Redesigning a minibinder against a Methylobacterium DUF6883 protein

The starting design is a 78-residue minibinder modelled against a DUF6883 domain-containing protein from Methylobacterium.

Target: MRPGFDGRPDLVIPFPKLTHYLLHDQGAAPSKAKFFIGHGFDRRVPIVLAQALWRQASPENYQSVRIVPFGRNLVFEGPILTPHGTAPIILSVWHAPHDDPRHVARFVTAYPS

Starting design: MELEWMLMGGGGRSAIAVERDDDGYYLHIAHNEADNTLHLHHRPLDSIERFEDMARRYASMSDEEREAAMNEVVREYR

Predicted starting complex, target first:
Amino acid sequence: MRPGFDGRPDLVIPFPKLTHYLLHDQGAAPSKAKFFIGHGFDRRVPIVLAQALWRQASPENYQSVRIVPFGRNLVFEGPILTPHGTAPIILSVWHAPHDDPRHVARFVTAYPS
Amino acid sequence: MELEWMLMGGGGRSAIAVERDDDGYYLHIAHNEADNTLHLHHRPLDSIERFEDMARRYASMSDEEREAAMNEVVREYR
């Protein structure tokens, strides 16, 4: 059962996904990081990106669910509101394990689509 | 859906925001847990008076006062 209103579960983001992945242009995915930094997200205030991703992962943007070995991947495609006032279209992916009693979805990735 | 305003906790590891939509007000909560994971919650609010009060005073609060106020909100609404 997914907790929350309108069918949106509570969401979790491992903090290094923000500071050492999406906002780290010398990290594992520099093109993704340049995209988010270029739109005004700042590694010193990663919670701003977290909240923007949270709002982007809304029922209006729900694209699909994909069954994977240990759960489901929820996919949202739609605009992300940025500190520069732009709204580029991104795809975000969140993993919900089959048997998690907390009923949360964990951030996997996001990128421009 | 409209984001009315947002408050950042001390150290940048928590934030709350009040959203208004057709059905009323909602509290958005982002907070860091001991496992270094941000938790994002969305909860309905019966009243926003407490948060309007908090927002009005927030600029004059010390970092310690902001952290304490934010921790109280997170504990109550998570």

The binder's fourth strand lies along a target strand, with binder Asn36, Leu38 and Leu40 making backbone hydrogen bonds to target Phe15, Ile13 and Leu11, respectively. The rest of its sheet covers target Phe15 and the helix bearing Ile47 and Trp54. All structures and outcomes here are computed, and none is confirmed by experiment. Mutations are made in the working design, the best binder so far, and judged against it.

Is p.Ala15Leu predicted to bind more strongly or more weakly than the starting design?

Prediction: More strongly. On the second strand, alanine reaches only target Ile47, while leucine also meets Gln51, probably filling space against the helix. Binder Glu19 gains a hydrogen bond to target Gln51 too. The mutation is kept.

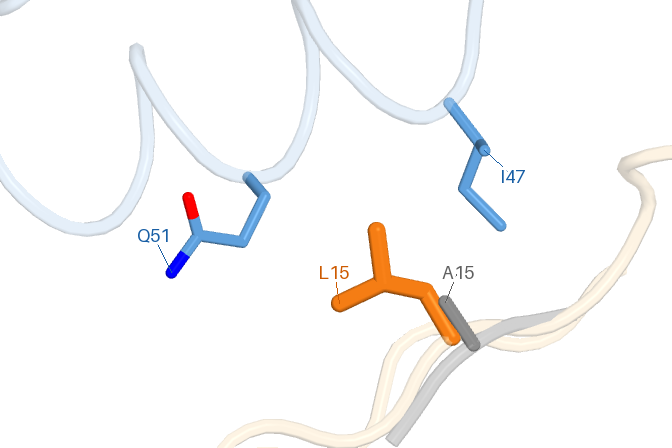
Binder p.Ala15Leu, old side chain gray and new orange, with target Ile47 and Gln51 in blue. In every panel, a dashed line is a polar contact in that particular model; the text goes by what most predictions agree on, which may be fewer bonds.

Would p.His28Met hurt the binder's modelled grip?

Prediction: No, it would improve it. Methionine keeps this third-strand position against target Trp54 and adds contact with Gln51. Its flexible, nonpolar chain may fit the helix better than histidine's ring. It joins the working design.

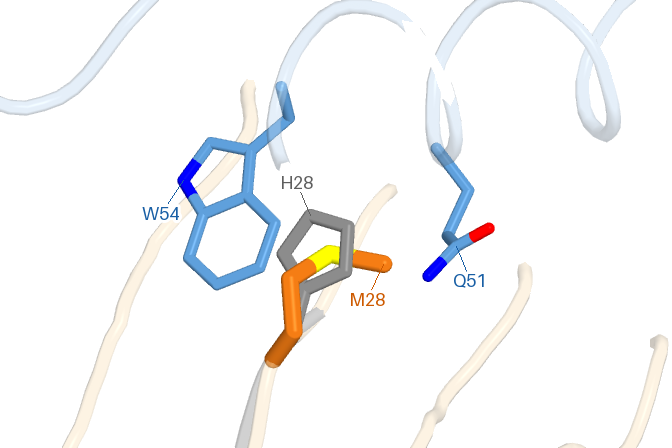
Binder p.His28Met with target Gln51 and Trp54.

Is p.Asn32Leu bad news for predicted binding?

Prediction: No, good news: binding rises. Asparagine on the third strand only grazes target Phe15, whereas leucine rests against it, plausibly a better partner for a nonpolar ring. Leucine is carried forward.

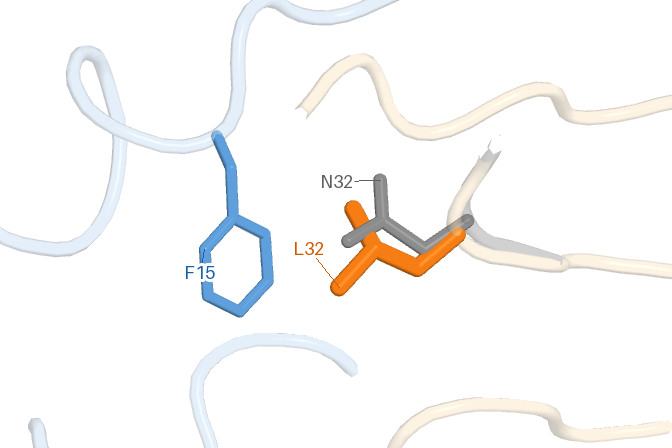
Binder p.Asn32Leu with target Phe15.

Does p.Leu38Val strengthen the computed hold on the target?

Prediction: No, binding stays roughly where it was. The shorter side chain gives up packing against target Phe15 and Ile47, but the backbone bond to Ile13 survives, suggesting that a smaller hydrophobic residue suffices. Leucine stays.

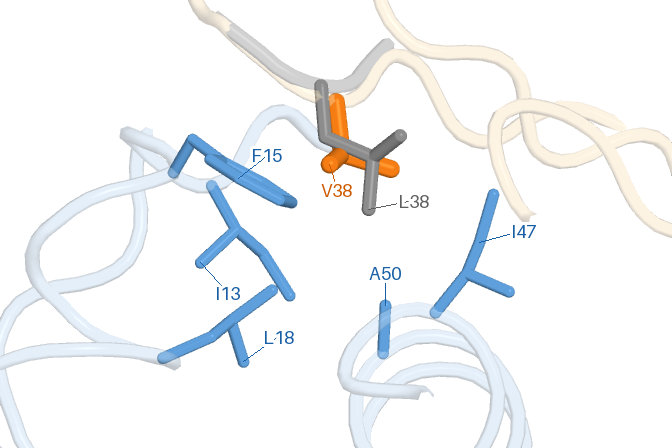
Binder p.Leu38Val with target Ile13, Phe15 and Ile47.

Is p.Glu19Tyr + p.Leu32Val + p.Leu40Trp + p.His41Lys expected to bind more strongly or more weakly than the working design?

Prediction: Far more weakly. Binder Tyr19 keeps the hydrogen bond to target Gln51 but loses glutamate's salt bridge to Arg55. Binder Lys41 and Arg43 both let go of target Asp10, while binder Val32 still meets target Phe15. Tryptophan at position 40 additionally reaches target Val12 and Trp94, perhaps crowding the paired strands. No single mutation can be blamed, and none is kept.

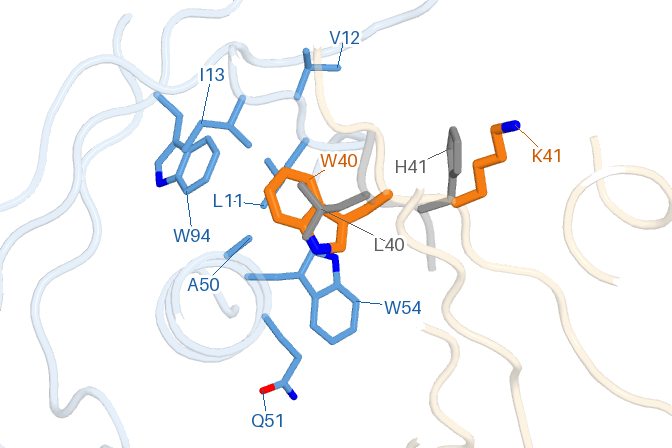
Binder p.Leu40Trp + p.His41Lys with target Leu11, Ile13, Trp54 and Trp94.

Would p.Tyr26Trp loosen the modelled grip?

Prediction: No, binding should hold steady. Neither ring makes lasting contact with the target from this third-strand position, which likely explains the indifference. Tyrosine stays.

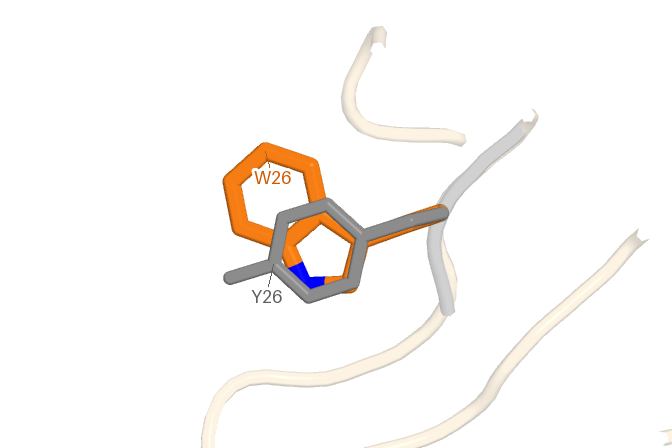
Binder p.Tyr26Trp, with no target residue near enough to draw.

Does p.His42Arg spell trouble for predicted binding?

Prediction: No, it is neutral. This fourth-strand residue leaves target Trp54 and puts a positive charge near target Arg8. Binder Leu3 gains contact with target Arg55, while some contacts with target Gln51 and Ala50 disappear. The contacts do not readily explain the even result. Histidine stays.

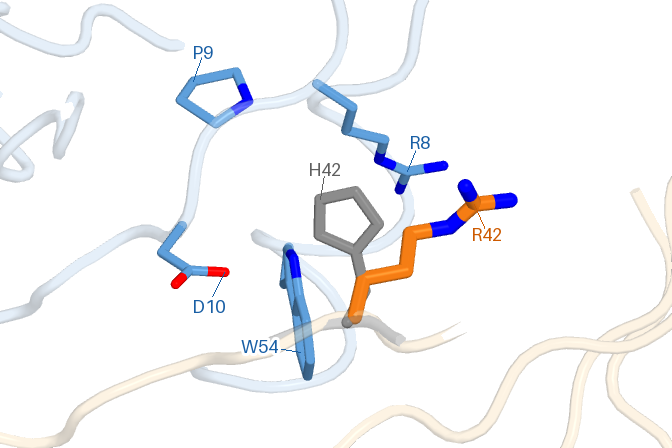
Binder p.His42Arg with target Arg8, Asp10 and Trp54.

Does p.Arg13Leu + p.Leu15Met + p.Leu32Ala + p.Leu38Arg strengthen the computed hold?

Prediction: No, binding gets far weaker, and no reliable bound arrangement emerges. The loop arginine only brushes the target, but the replaced leucines cover target Phe15, Ile47 and Gln51. Lost packing and a buried charge at position 38 are plausible causes that this design cannot separate. It is dropped.

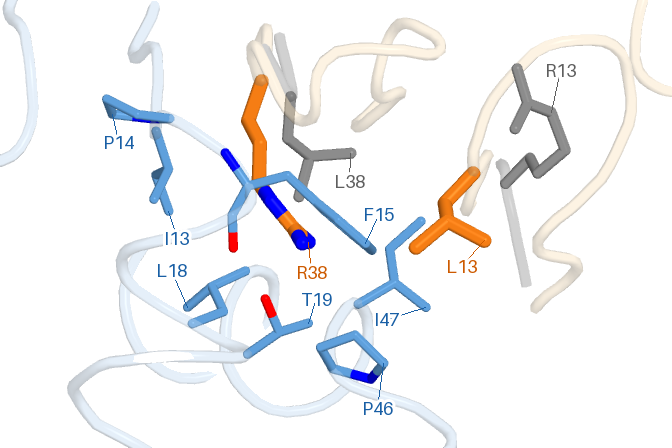
Binder p.Leu38Arg + p.Arg13Leu, overlaid on the earlier pose, with target Ile13, Phe15 and Ile47.

Is p.Thr37Phe predicted to make a stronger or weaker binder?

Prediction: Weaker. Threonine on the fourth strand touches target Val12, and phenylalanine adds Ile13, Pro14 and Arg106. Yet binder Glu19 and Met28 lose interactions with target Gln51, and binder Leu40 leaves target Ala50. The bulky ring may tilt the sheet off the helix. Threonine stays.

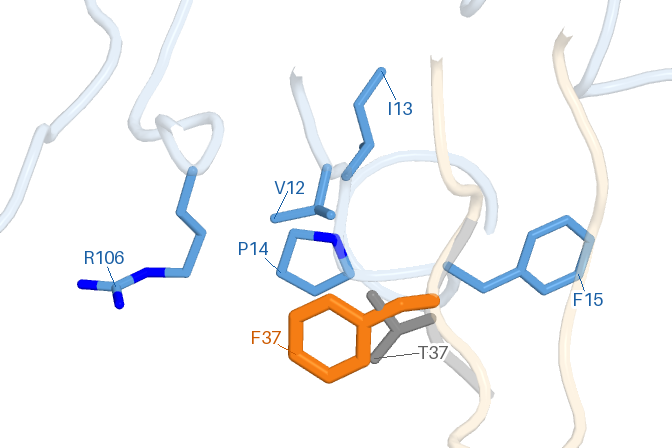
Binder p.Thr37Phe with target Val12, Ile13, Pro14 and Arg106.

Would p.Leu38Lys hurt the modelled grip?

Prediction: Yes, it would weaken binding greatly, leaving the binder without a dependable placement. Leucine lies against target Phe15 and Ile47. Since valine is tolerated here, the likely problem is forcing a charge into that hydrophobic patch. Lysine is discarded.

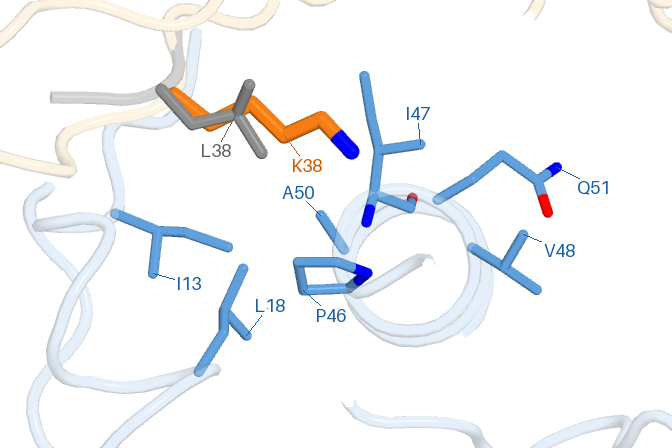
Binder p.Leu38Lys, overlaid on the earlier pose, with target Ile13, Leu18 and Ile47.

Is p.Met8Leu + p.His31Gln + p.Leu38Val + p.Leu45Ile bad news for predicted binding?

Prediction: No, binding rises. Binder Val38 keeps the backbone bond and contact with target Ile47 but leaves Phe15. Binder Leu8 touches target Ile47 more lightly than methionine, binder Gln31 just reaches it, and loop position 45 remains out of contact. The hydrogen bond to target Asp10 passes from binder His41 to His39, and binder Thr37 shifts from target Val12 to Pro14. Valine alone is neutral, and these contacts reveal no clear cause. All four mutations are kept.

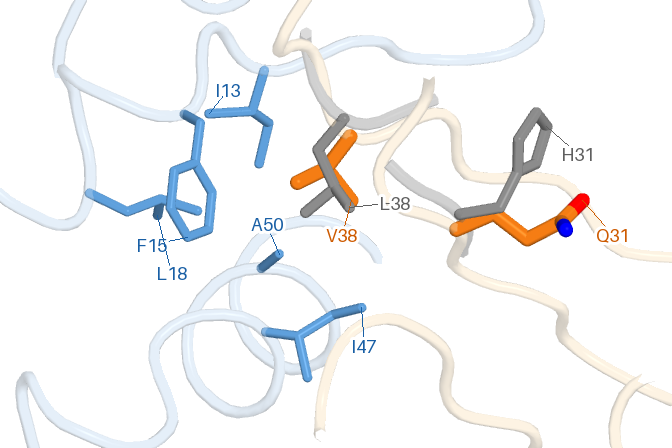
Binder p.Leu38Val + p.His31Gln with target Ile13, Phe15 and Ile47.

Does p.His42Arg strengthen the computed hold of this updated working design?

Prediction: No, binding gets weaker. Arginine retains contact with target Trp54 but again approaches Arg8, and binder His39 loses its hydrogen bond to target Asp10. Charge repulsion may contribute, though the earlier neutral result suggests that its cost depends on the surroundings. Histidine stays.

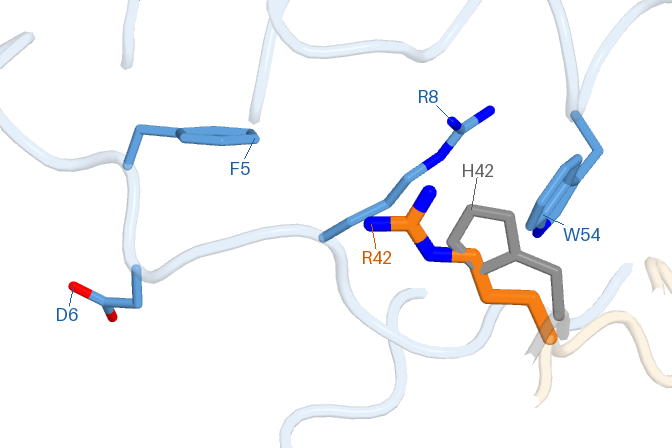
Binder p.His42Arg with target Asp6, Arg8 and Trp54.

Is p.Met6Asn + p.Ser14Phe + p.Glu19Trp + p.His39Trp expected to make a stronger or weaker binder?

Prediction: Weaker. Binder Trp19 lies against the helix without glutamate's bonds to target Gln51 and Arg55. Binder Trp39 trades the hydrogen bond to target Asp10 for contact with Arg102 and Val104. Position 6 largely withdraws from target Gln51, and position 14 still only skims Ile47. Lost polar bonds may outweigh the added bulk, and the set is dropped.

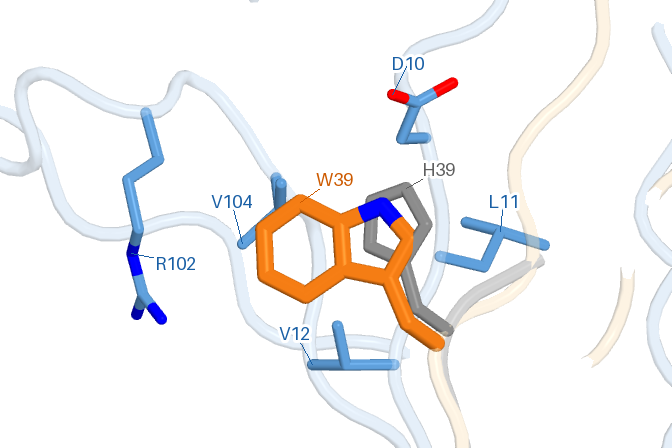
Binder p.His39Trp with target Asp10, Val12, Arg102 and Val104.

Would p.Glu19Tyr + p.Tyr26Trp + p.His39Tyr + p.His42Arg hurt the modelled grip?

Prediction: No, it would improve it. Binder Tyr19 and Tyr39 supply rings while preserving hydrogen bonds to target Gln51 and Asp10, although the salt bridge to Arg55 goes. Binder Arg42 now forms a salt bridge with target Asp6, possibly offsetting nearby Arg8, and binder Trp26 grazes that aspartate. Binder Met1 and Met6 gain contact with target Trp54 and Val48, respectively. The credit belongs to the combination, which is kept.

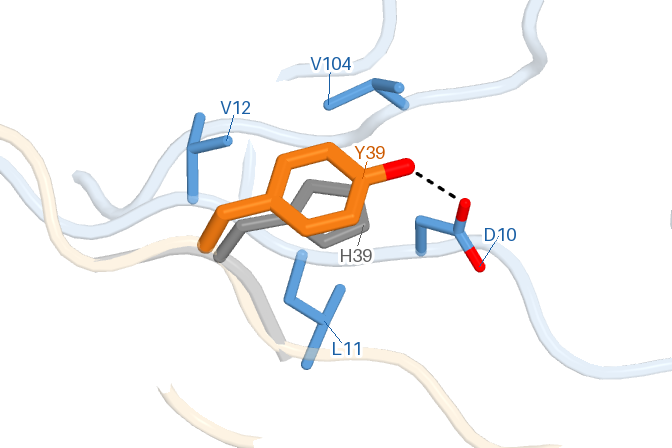
Binder p.His39Tyr with target Asp10 and Val12.

Is p.Arg13Ala + p.Leu32Glu + p.Tyr39Asp + p.Leu40Pro bad news for predicted binding?

Prediction: Yes, binding suffers severely, and no convincing complex forms. Proline lacks the amide hydrogen used in strand pairing, here with target Leu11. The new acids would face nonpolar Phe15 and negatively charged Asp10 on the target, while position 13 has little contact to lose. Several causes may combine, and the design is discarded.

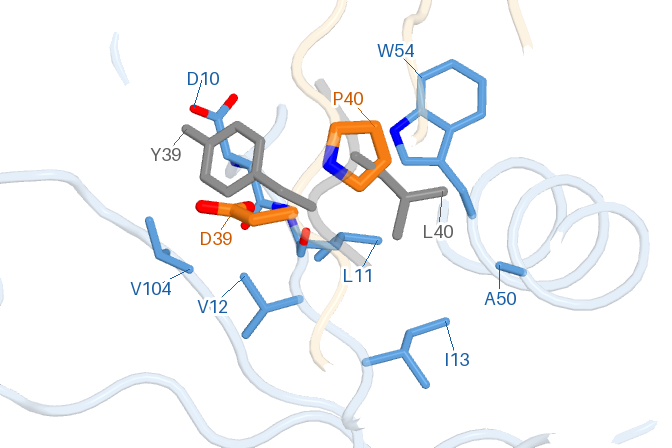
Binder p.Leu40Pro + p.Tyr39Asp, overlaid on the earlier pose, with target Asp10, Leu11 and Trp54.

Does p.Asp22Glu strengthen the computed hold?

Prediction: No, binding stays about level. Neither acid engages the target from this loop, and binder Arg43 moves near target Arg2 without evident cost. Aspartate stays.

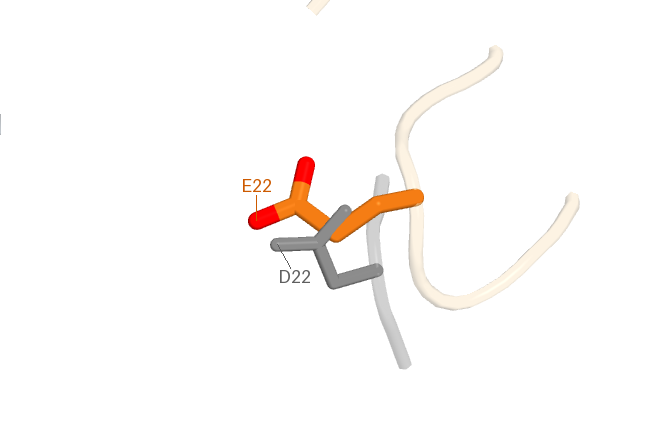
Binder p.Asp22Glu, with no target residue near enough to draw.

The best design overall is the one completed by p.Glu19Tyr + p.Tyr26Trp + p.His39Tyr + p.His42Arg. It is predicted to bind far better than the start, with a confidently modelled interface.

Final design: MELEWMLLGGGGRSLIAVYRDDDGYWLMIAQLEADNTVYLHRRPIDSIERFEDMARRYASMSDEEREAAMNEVVREYR

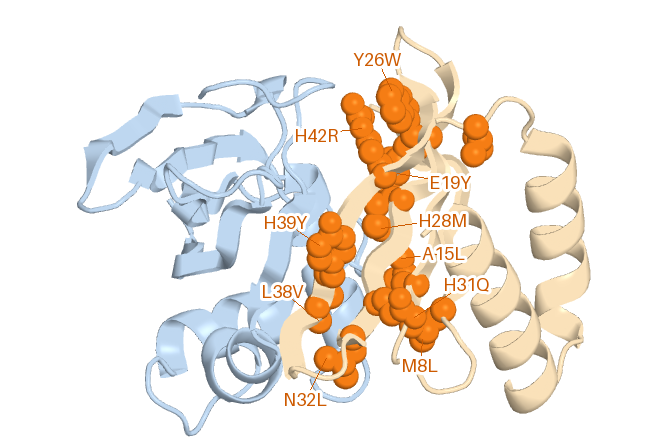
The final complex, target pale blue and binder pale orange, with side chains changed from the start as orange spheres.

The predictions favor a binder whose positions 36, 38 and 40 pair through their backbone with the target. Position 38 suits leucine or valine, and leucine at 40 nestles among target Leu11, Ile13, Ala50 and Trp54. The clearest individual gains come from nonpolar side chains: binder Leu15 and Met28 against the target helix, and binder Leu32 against target Phe15.

Judging only from combinations, the predictions also favor side chains such as tyrosine at binder positions 19 and 39, which pack while hydrogen bonding to target Gln51 and Asp10. Arginine at 42 accompanies a gain only where it pairs with target Asp6. They disfavor positive charge at 38 and a bulky ring at 37 and, less certainly, proline or tryptophan at 40, acids at 32 and 39, and tryptophan at 19 and 39.